User: A binder for this lysin has to cover greasy side chains while satisfying the charged and polar groups among them. What are we working with?

Reply: The site spans a helix, neighboring strands and loops, and the target's C-terminal end. The binder is a three-helix miniprotein. All structures and binding effects here are computed predictions, not measurements.

Target: MIPDSQLKTPFKKRLKTNTIFIHAADTPSTMDIGWKEIHQWHVKDNGWAAIGYHVVIRRDGTIEAGRPLDAVGAHVASRNSDSVGICLIGGKGPFSAGPEAHYTKDQLVSLVAVIKELLGKYPGAEVLGHRNADPGKQCPSFDAKGWWAAISK

Starting binder: MFRFRVALTEVVVVASSDLSEVVAYQFERRRGGRVTDAEIEELARFLSEFFGQDYESKKRELRRLLR

Computed backbone of the complex, before any changes:
């Protein structure tokens, strides 16, 4: 979790949450990173105040905090003010119908639990992949919308 | 302490498990020995501060799950 003392400016508060977006870090399956590495990239390379995602899920399934959960994120242009972003470490390689080609079983266990928690906090929110809002992208390298629809029945 | 297994049955269990149960499971898998009170308090702070859960309630729950 990013301490308030490390923020350059306060985050803008998000007033509604219509969507939970699932993202890939677009990293090789062998790269064991988390929120700190992504935070460094987003600050250094993008000039952002902090990591753009709210939740990061490491290769071993560890759940890490990014931006405060009620903050406006930086993960889907035009949707940052009404969504939460979850980043799965991994996802480099070809698009697949299911997540198992890219993500560990421990990551998927954590992903399901985080989505369920967030749907409890934000009833009626949609669960989508980044690509569902950005047609040119493969992120998160699988059909997250279809996957969630299939397993949540 | 519960453990998740990678199988069809584990998928069904995960679908019914809450965030505290999954966090406890993932932490214990990473931790090779007994979980300390300080570690339990850190996990409870994570759940309370980030997800808005009640700290004392989550601390008690985690102690039960990780004992």
């Amino acid at each position: 979790m990013i301490p308030d003392s490390q923020l350059k400016t306060p985050f803008k508060k998000r007033l509604k949450t219509n969507t939970i977006f699932i993202h890939a870090a677009d990293t090789p399956s062998t790269m064991d990173i988390g929120w700190k590495e992504i935070h460094q990239w987003h600050v250094k390379d993008n000039g952002w105040a902090a990591i753009g995602y709210h939740v990061v899920i490491r290769r071993d399934g560890t759940i890490e905090a990014g931006r405060p959960l009620d903050a406006v994120g930086a993960h889907v242009a035009s949707r940052n003010s009404d969504s939460v972003g979850i980043c799965l470490i991994g996802g480099k390689g070809p698009f697949s119908a299911g997540p198992e080609a890219h993500y560990t079983k421990d990551q998927l266990v954590s992903l399901v639990a985080v989505i369920k928690e967030l749907l409890g906090k934000y009833p009626g929110a949609e669960v989508l992949g980044h690509r569902n809002a950005d047609p040119g992208k493969q992120c998160p390298s699988f059909d997250a919308k279809g996957w969630w629809a299939a397993i949540s029945k | 302490m519960f453990r998740f297994r990678v199988a069809l049955t584990e998928v069904v269990v995960v679908a019914s498990s809450d965030l505290s149960e999954v966090v406890a499971y993932q932490f214990e898998r990473r931790r090779g020995g007994r979980v300390t009170d300080a570690e339990i308090e850190e996990l409870a702070r994570f759940l309370s501060e980030f997800f808005g859960q009640d700290y004392e309630s989550k601390k008690r729950e985690l102690r039960r799950l990780l004992r």

Each round alters the parent, meaning the best design so far.

User: What are F4I and L19H together likely to do to binding?

Reply: Likely diminish it greatly, so the parent stays. Binder Phe4 only grazes target Val109, while Leu19, on the binder's second helix, rests against target Ala113 and Glu117. The variant has no reliable placement. Polar histidine may suit that nonpolar contact poorly, though the two substitutions aren't separated.

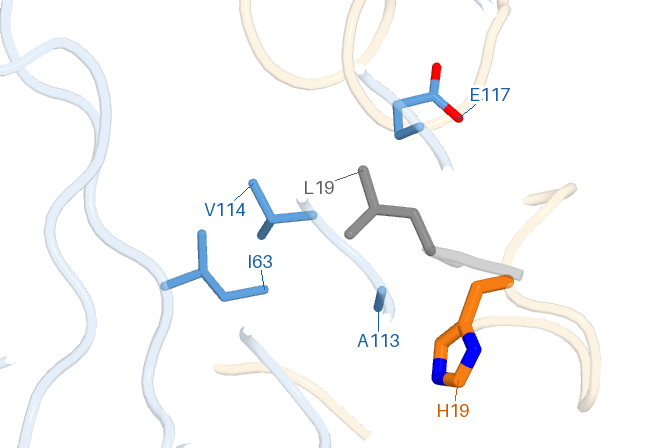
L19H near target Ala113, Val114 and Glu117, with the old side chain gray, the new one orange and target residues blue. The close-ups each come from a single predicted structure, whose polar contacts are dashed; the text counts only contacts that most of the models share.

User: What is the expected effect of A15N, R29Q and F50L?

Reply: Weaker binding is expected, and they are dropped. Binder position 15 loses its backbone hydrogen bond to target Lys116, and neutral Gln29 gives up the salt bridge to target Asp106. Binder Phe50 covers target His54, Val55, Ala65, Pro68 and Leu69, whereas leucine reaches only Ala65. The binder also shifts, and any of these losses could contribute.

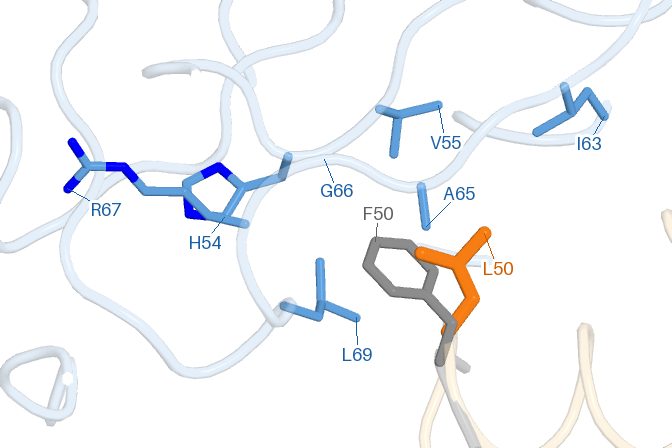
F50L near target His54, Val55, Ala65 and Leu69.

User: True or false: V14M with A15M is predicted to favor binding.

Reply: True, and this becomes the parent. On the binder's first helix, Met14 keeps valine's contacts with target Val109 and Val112 and adds Leu108. Met15 retains the backbone bond to target Lys116 and reaches Trp148, Ile151 and Ser152. The longer side chains probably bury more nonpolar surface.

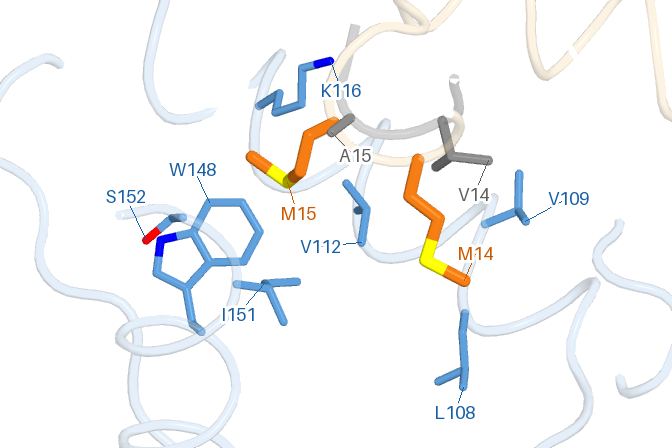
V14M and A15M among target Leu108, Val112, Trp148 and Ile151.

User: True or false: the M15I variant is predicted to bind less tightly than the parent.

Reply: True, so methionine stays. Binder Ile15 keeps the backbone bond and touches target Val112, but loses Trp148, Ile151 and Ser152. Binder Met14 also lets go of target Leu108. Shorter, branched isoleucine seems to lack the reach this position needs.

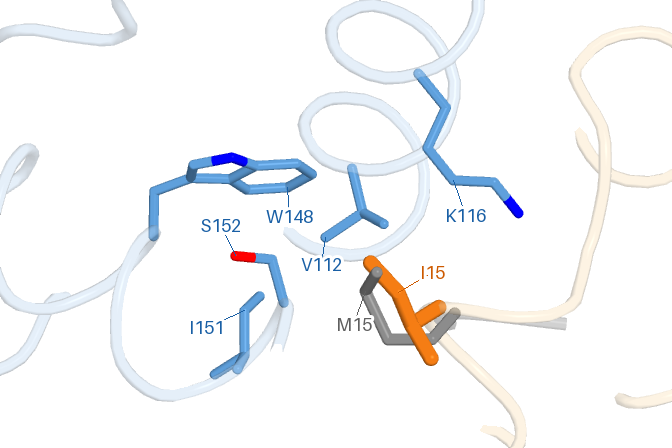
M15I near target Val112, Trp148, Ile151 and Ser152.

User: What's Q26N likely to do?

Reply: Likely enhance binding, and it is kept. On the binder's second helix, Gln26 hydrogen-bonds to target Ser110 and the Asp106 backbone. Asn26 keeps Ser110 but bonds to the target's Gly61 backbone instead, while binder Val22 gains contact with Ser110. The shorter amide may fit more neatly between the target's strand and helix.

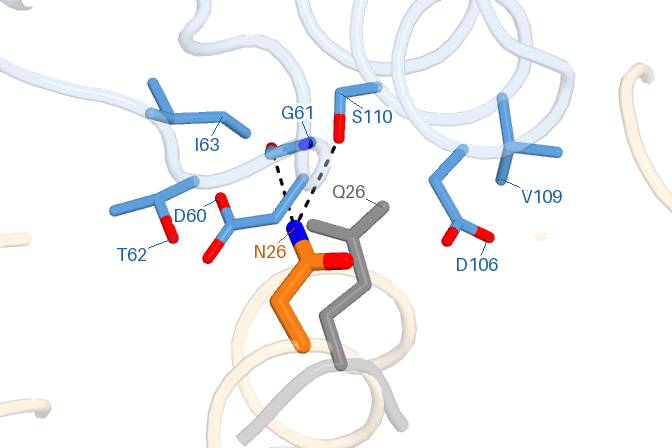
Q26N among target Gly61, Asp106 and Ser110.

User: What should I expect from R29Y?

Reply: Much weaker predicted binding, so it is discarded. Binder Arg29 forms a salt bridge with target Asp106, and with tyrosine the complex has no dependable arrangement. A bulky neutral ring is presumably a poor replacement for a flexible positive charge beside aspartate.

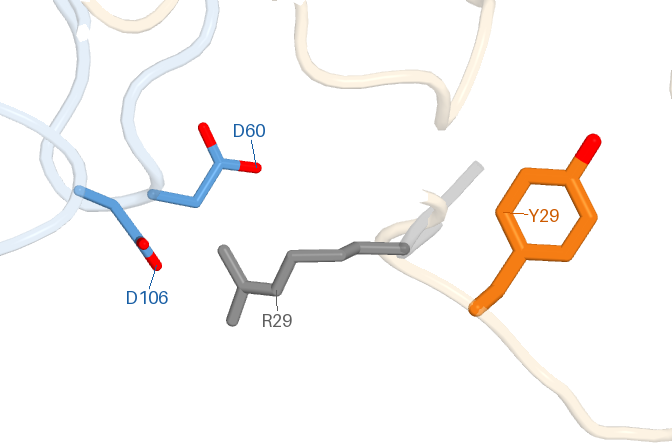
R29Y near target Asp60 and Asp106, with the variant overlaid on the parent's pose.

User: True or false: V22L would favor binding in the prediction.

Reply: False; it is predicted to disfavor binding strongly, and valine stays. Binder Val22 nestles against Val109, Ser110 and Ala113 of the target helix. With leucine, no convincing pose emerges. The space may be too tight for an extra carbon.

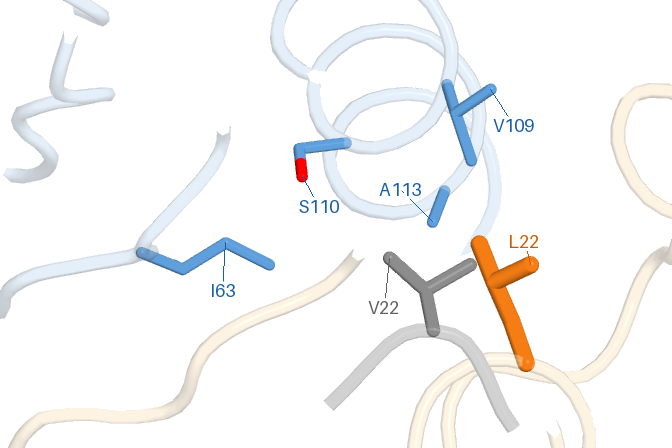
V22L beside target Val109, Ser110 and Ala113.

User: True or false: with V12R and S17F, predicted binding is weaker than the parent's.

Reply: False; it is predicted to be tighter, and both carry forward. Binder position 12 has no lasting target contact either way. In the binder's first loop, Phe17 makes the same backbone bond to target Lys116 as serine. These contacts don't explain the gain.

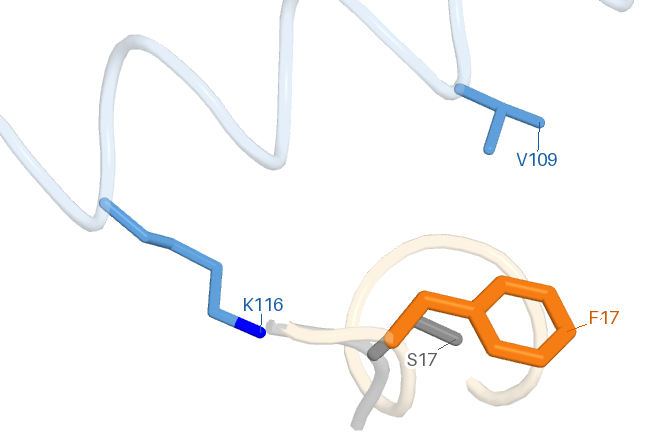
S17F near target Val109 and Lys116.

User: What are E42W and F51A likely to do?

Reply: Likely diminish binding sharply, so neither is kept. On the binder's third helix, Glu42 touches target Met1, while Phe51 lies against target Glu117 and bonds through its backbone to Lys121. The variant's placement is uncertain. Losing the ring could remove support, or the added tryptophan could crowd the edge.

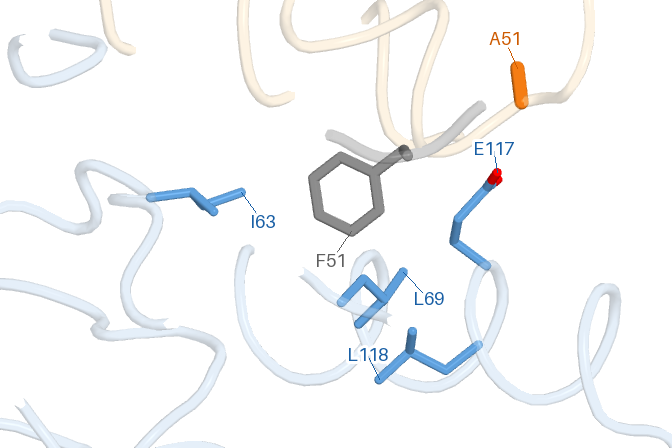
F51A near target Leu69, Glu117 and Leu118, with the variant overlaid on the parent's pose.

User: Briefly, what is the expected effect of R5A with E42D?

Reply: Essentially none is expected, and the parent stays. Binder position 5 has no steady hold on the target before or after. Shorter Asp42 loses the contact with target Met1, which apparently contributes little.

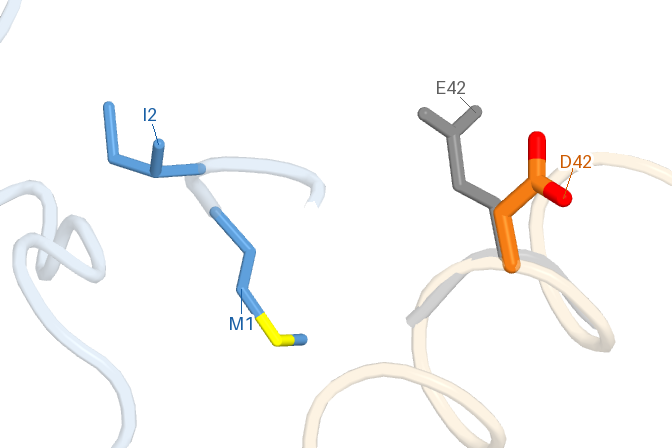
E42D near target Met1 and Ile2.

User: True or false: F4L with R5Y is predicted to favor binding.

Reply: False; predicted binding is about the same, so the parent is retained. Both positions lie early in the binder's first helix, and neither old nor new side chains consistently touch the target.

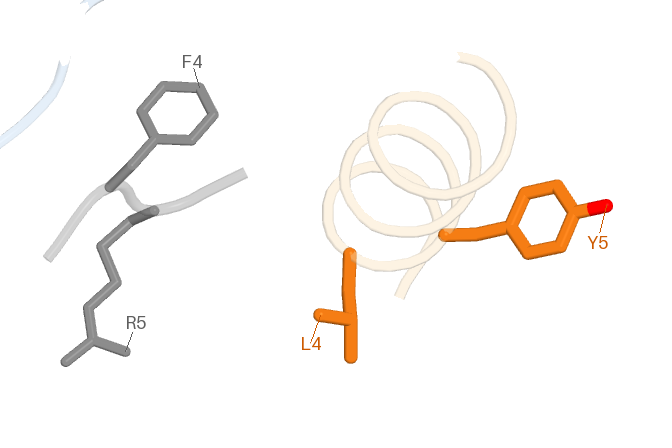
F4L and R5Y, with the parent overlaid on the new pose and no target residue close enough to draw.

User: True or false: the F2N and L19A variant is modeled to bind less tightly.

Reply: True, far less tightly in the prediction, and it is dropped. Binder position 2 stays clear of the target. Ala19 keeps target Glu117 but loses Ala113. Binder Phe50 also loses target Pro68, and binder Phe51 its bond to target Lys121. Leu19 is the likelier explanation, since its bulk may help seat the third helix too.

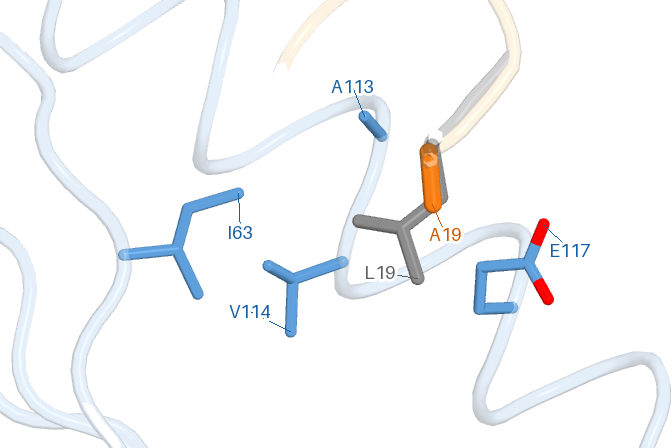
L19A near target Ala113, Val114 and Glu117.

User: What are F4Y and E42K likely to do?

Reply: Likely next to nothing, leaving the parent in place. Binder Tyr4 makes no steady target contact. Lys42 gives up target Met1, which binder Phe50 now touches. Tolerating a charge reversal suggests that position 42 forms no important ion pair.

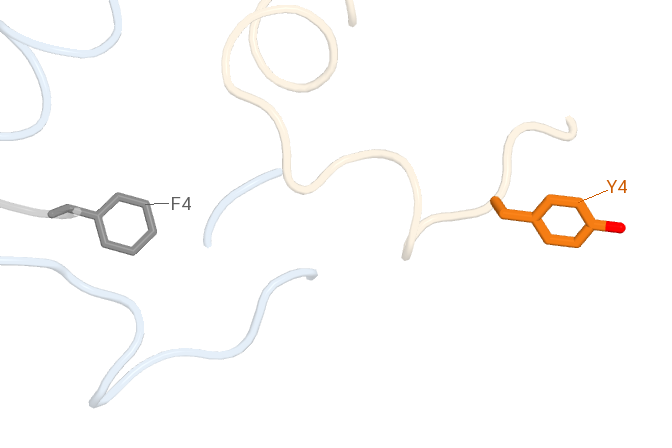
F4Y, with the parent overlaid on the new pose and no target residue close enough to draw.

User: What is expected of E10L?

Reply: No real change in predicted binding, so it isn't adopted. On the binder's first helix, glutamate and leucine alike merely brush target Lys105. The opposite charges seem too loosely paired to matter.

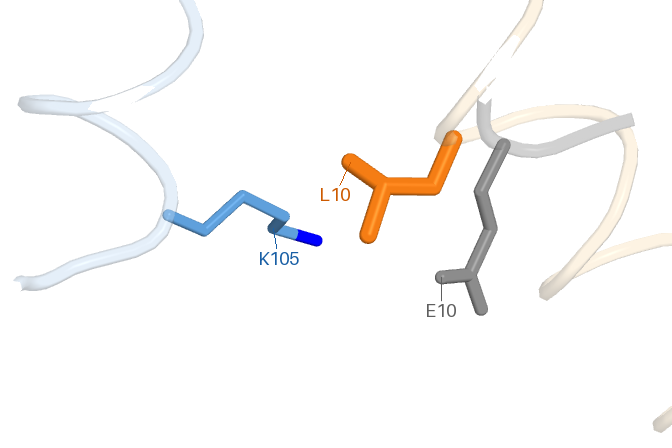
E10L beside target Lys105.

User: True or false: F50L with Q53M would favor binding in the model.

Reply: False; predicted binding weakens, and the parent stays. Binder Leu50 again keeps only target Ala65, losing Val55, Pro68 and Leu69. In the binder's second loop, Met53 touches target Glu117 without glutamine's hydrogen bond. Binder Leu19 and Phe51 gain target Val114, but that apparently doesn't compensate. I suspect the lost ring, though F50L isn't tested alone.

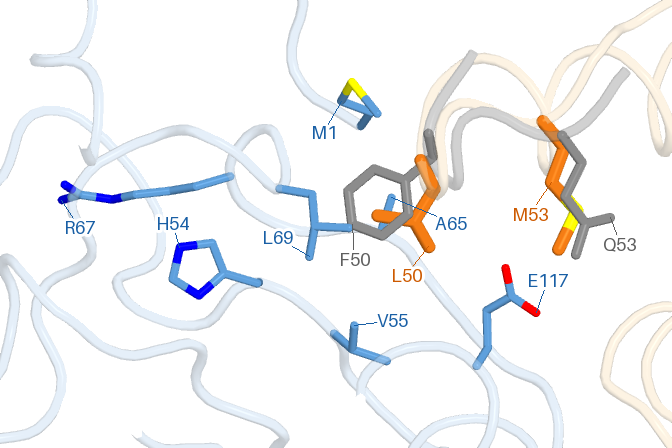
F50L and Q53M near target Val55, Ala65, Leu69 and Glu117.

User: True or false: N26L is predicted to bind less tightly than the parent.

Reply: True, so asparagine stays. Binder Leu26 touches target Gly61 and Asp106 but cannot make the amide's hydrogen bonds to Gly61 and Ser110. Binder Arg29 also loses a bond to the target's Asp60 backbone. Similar size seems insufficient without the polar groups.

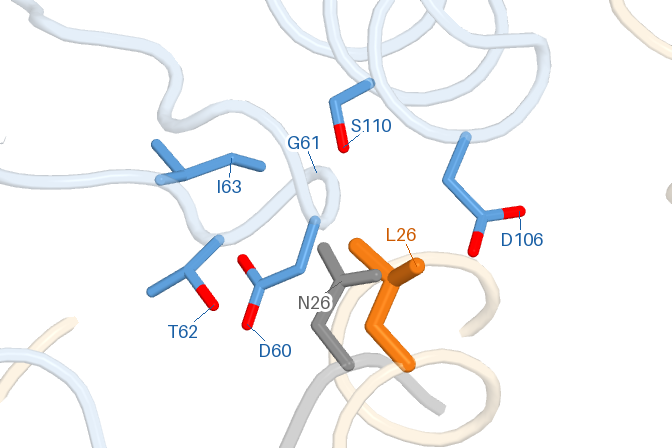
N26L among target Gly61, Thr62, Asp106 and Ser110.

User: What's F50W likely to do?

Reply: Likely diminish binding greatly, and it is set aside. Binder Trp50 keeps target Ala65 and Pro68 and reaches Ser5, Leu7, Gly66 and Arg67, but leaves Val55 and Leu69. Binder Phe51 loses its bond to target Lys121. The larger ring appears unable to settle where phenylalanine sits, despite its wider reach.

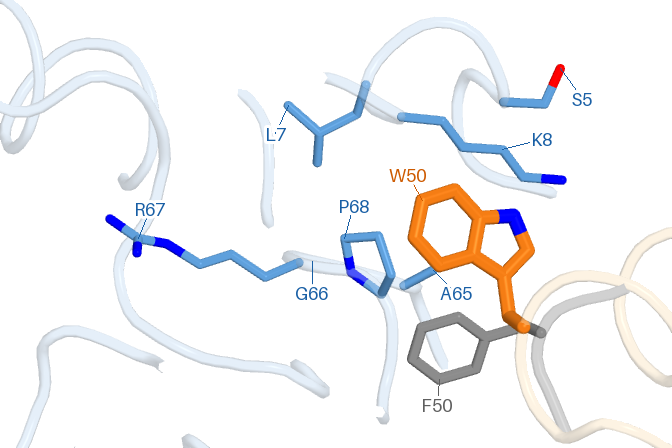
F50W near target Ser5, Leu7, Ala65 and Pro68.

User: What is the expected effect of M14L, R29K and Q53L?

Reply: They are expected to enhance binding, and all are kept. Binder Leu14 holds target Leu108 and Val109 but releases Val112, which binder Met15 picks up. Lys29 preserves the salt bridge to target Asp106 and the bond to Asp60's backbone. Leu53 rests on target Glu117 without a hydrogen bond. Elsewhere, binder Leu19 gains target Val114, while binder Val22 and Phe51 lose target Val109 and Glu117, respectively. Packing may improve overall, but no single substitution can take the credit.

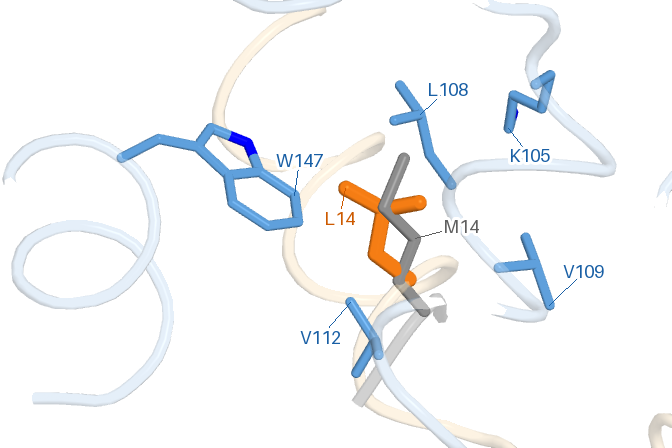
M14L near target Leu108, Val109 and Val112.

User: Which design is best overall?

Reply: That last variant, which carries V12R, M14L, A15M, S17F, Q26N, R29K and Q53L. It is predicted to bind far better than the start, with a confidently modeled interface.

Final binder: MFRFRVALTEVRVLMSFDLSEVVAYNFEKRRGGRVTDAEIEELARFLSEFFGLDYESKKRELRRLLR

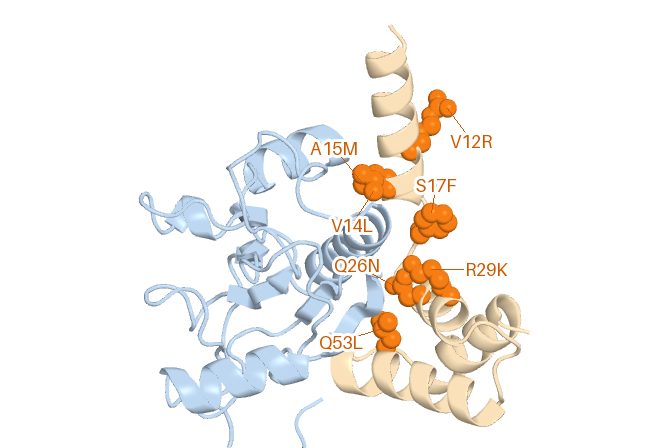
The final complex, with the target pale blue, the binder pale orange and side chains that differ from the start as orange spheres.

User: What does this target want from a binder?

Reply: The predictions favor nonpolar side chains of well-matched size. Along the target helix spanning Leu108 to Glu117, that means binder leucine or methionine at 14, leucine at 19 and compact valine at 22. Binder position 15 favors a long methionine reaching target Ile151 and Ser152, while the backbone at 15 and 17 bonds to target Lys116. Binder Phe50 fits the patch around target Val55 and Leu69, and Phe51 is probably worth keeping.

Beside this packing, the predictions favor a short amide at binder position 26, linking target Gly61 and Ser110, and arginine or lysine at 29, facing target Asp106. Binder positions 4, 5, 10 and 42 tolerate several changes without benefit.

They disfavor isoleucine at binder position 15, leucine at 22 or 26, tyrosine at 29 and tryptophan at 50. On the evidence of combined substitutions, also avoid a small or polar residue at 19 and a smaller one at 50.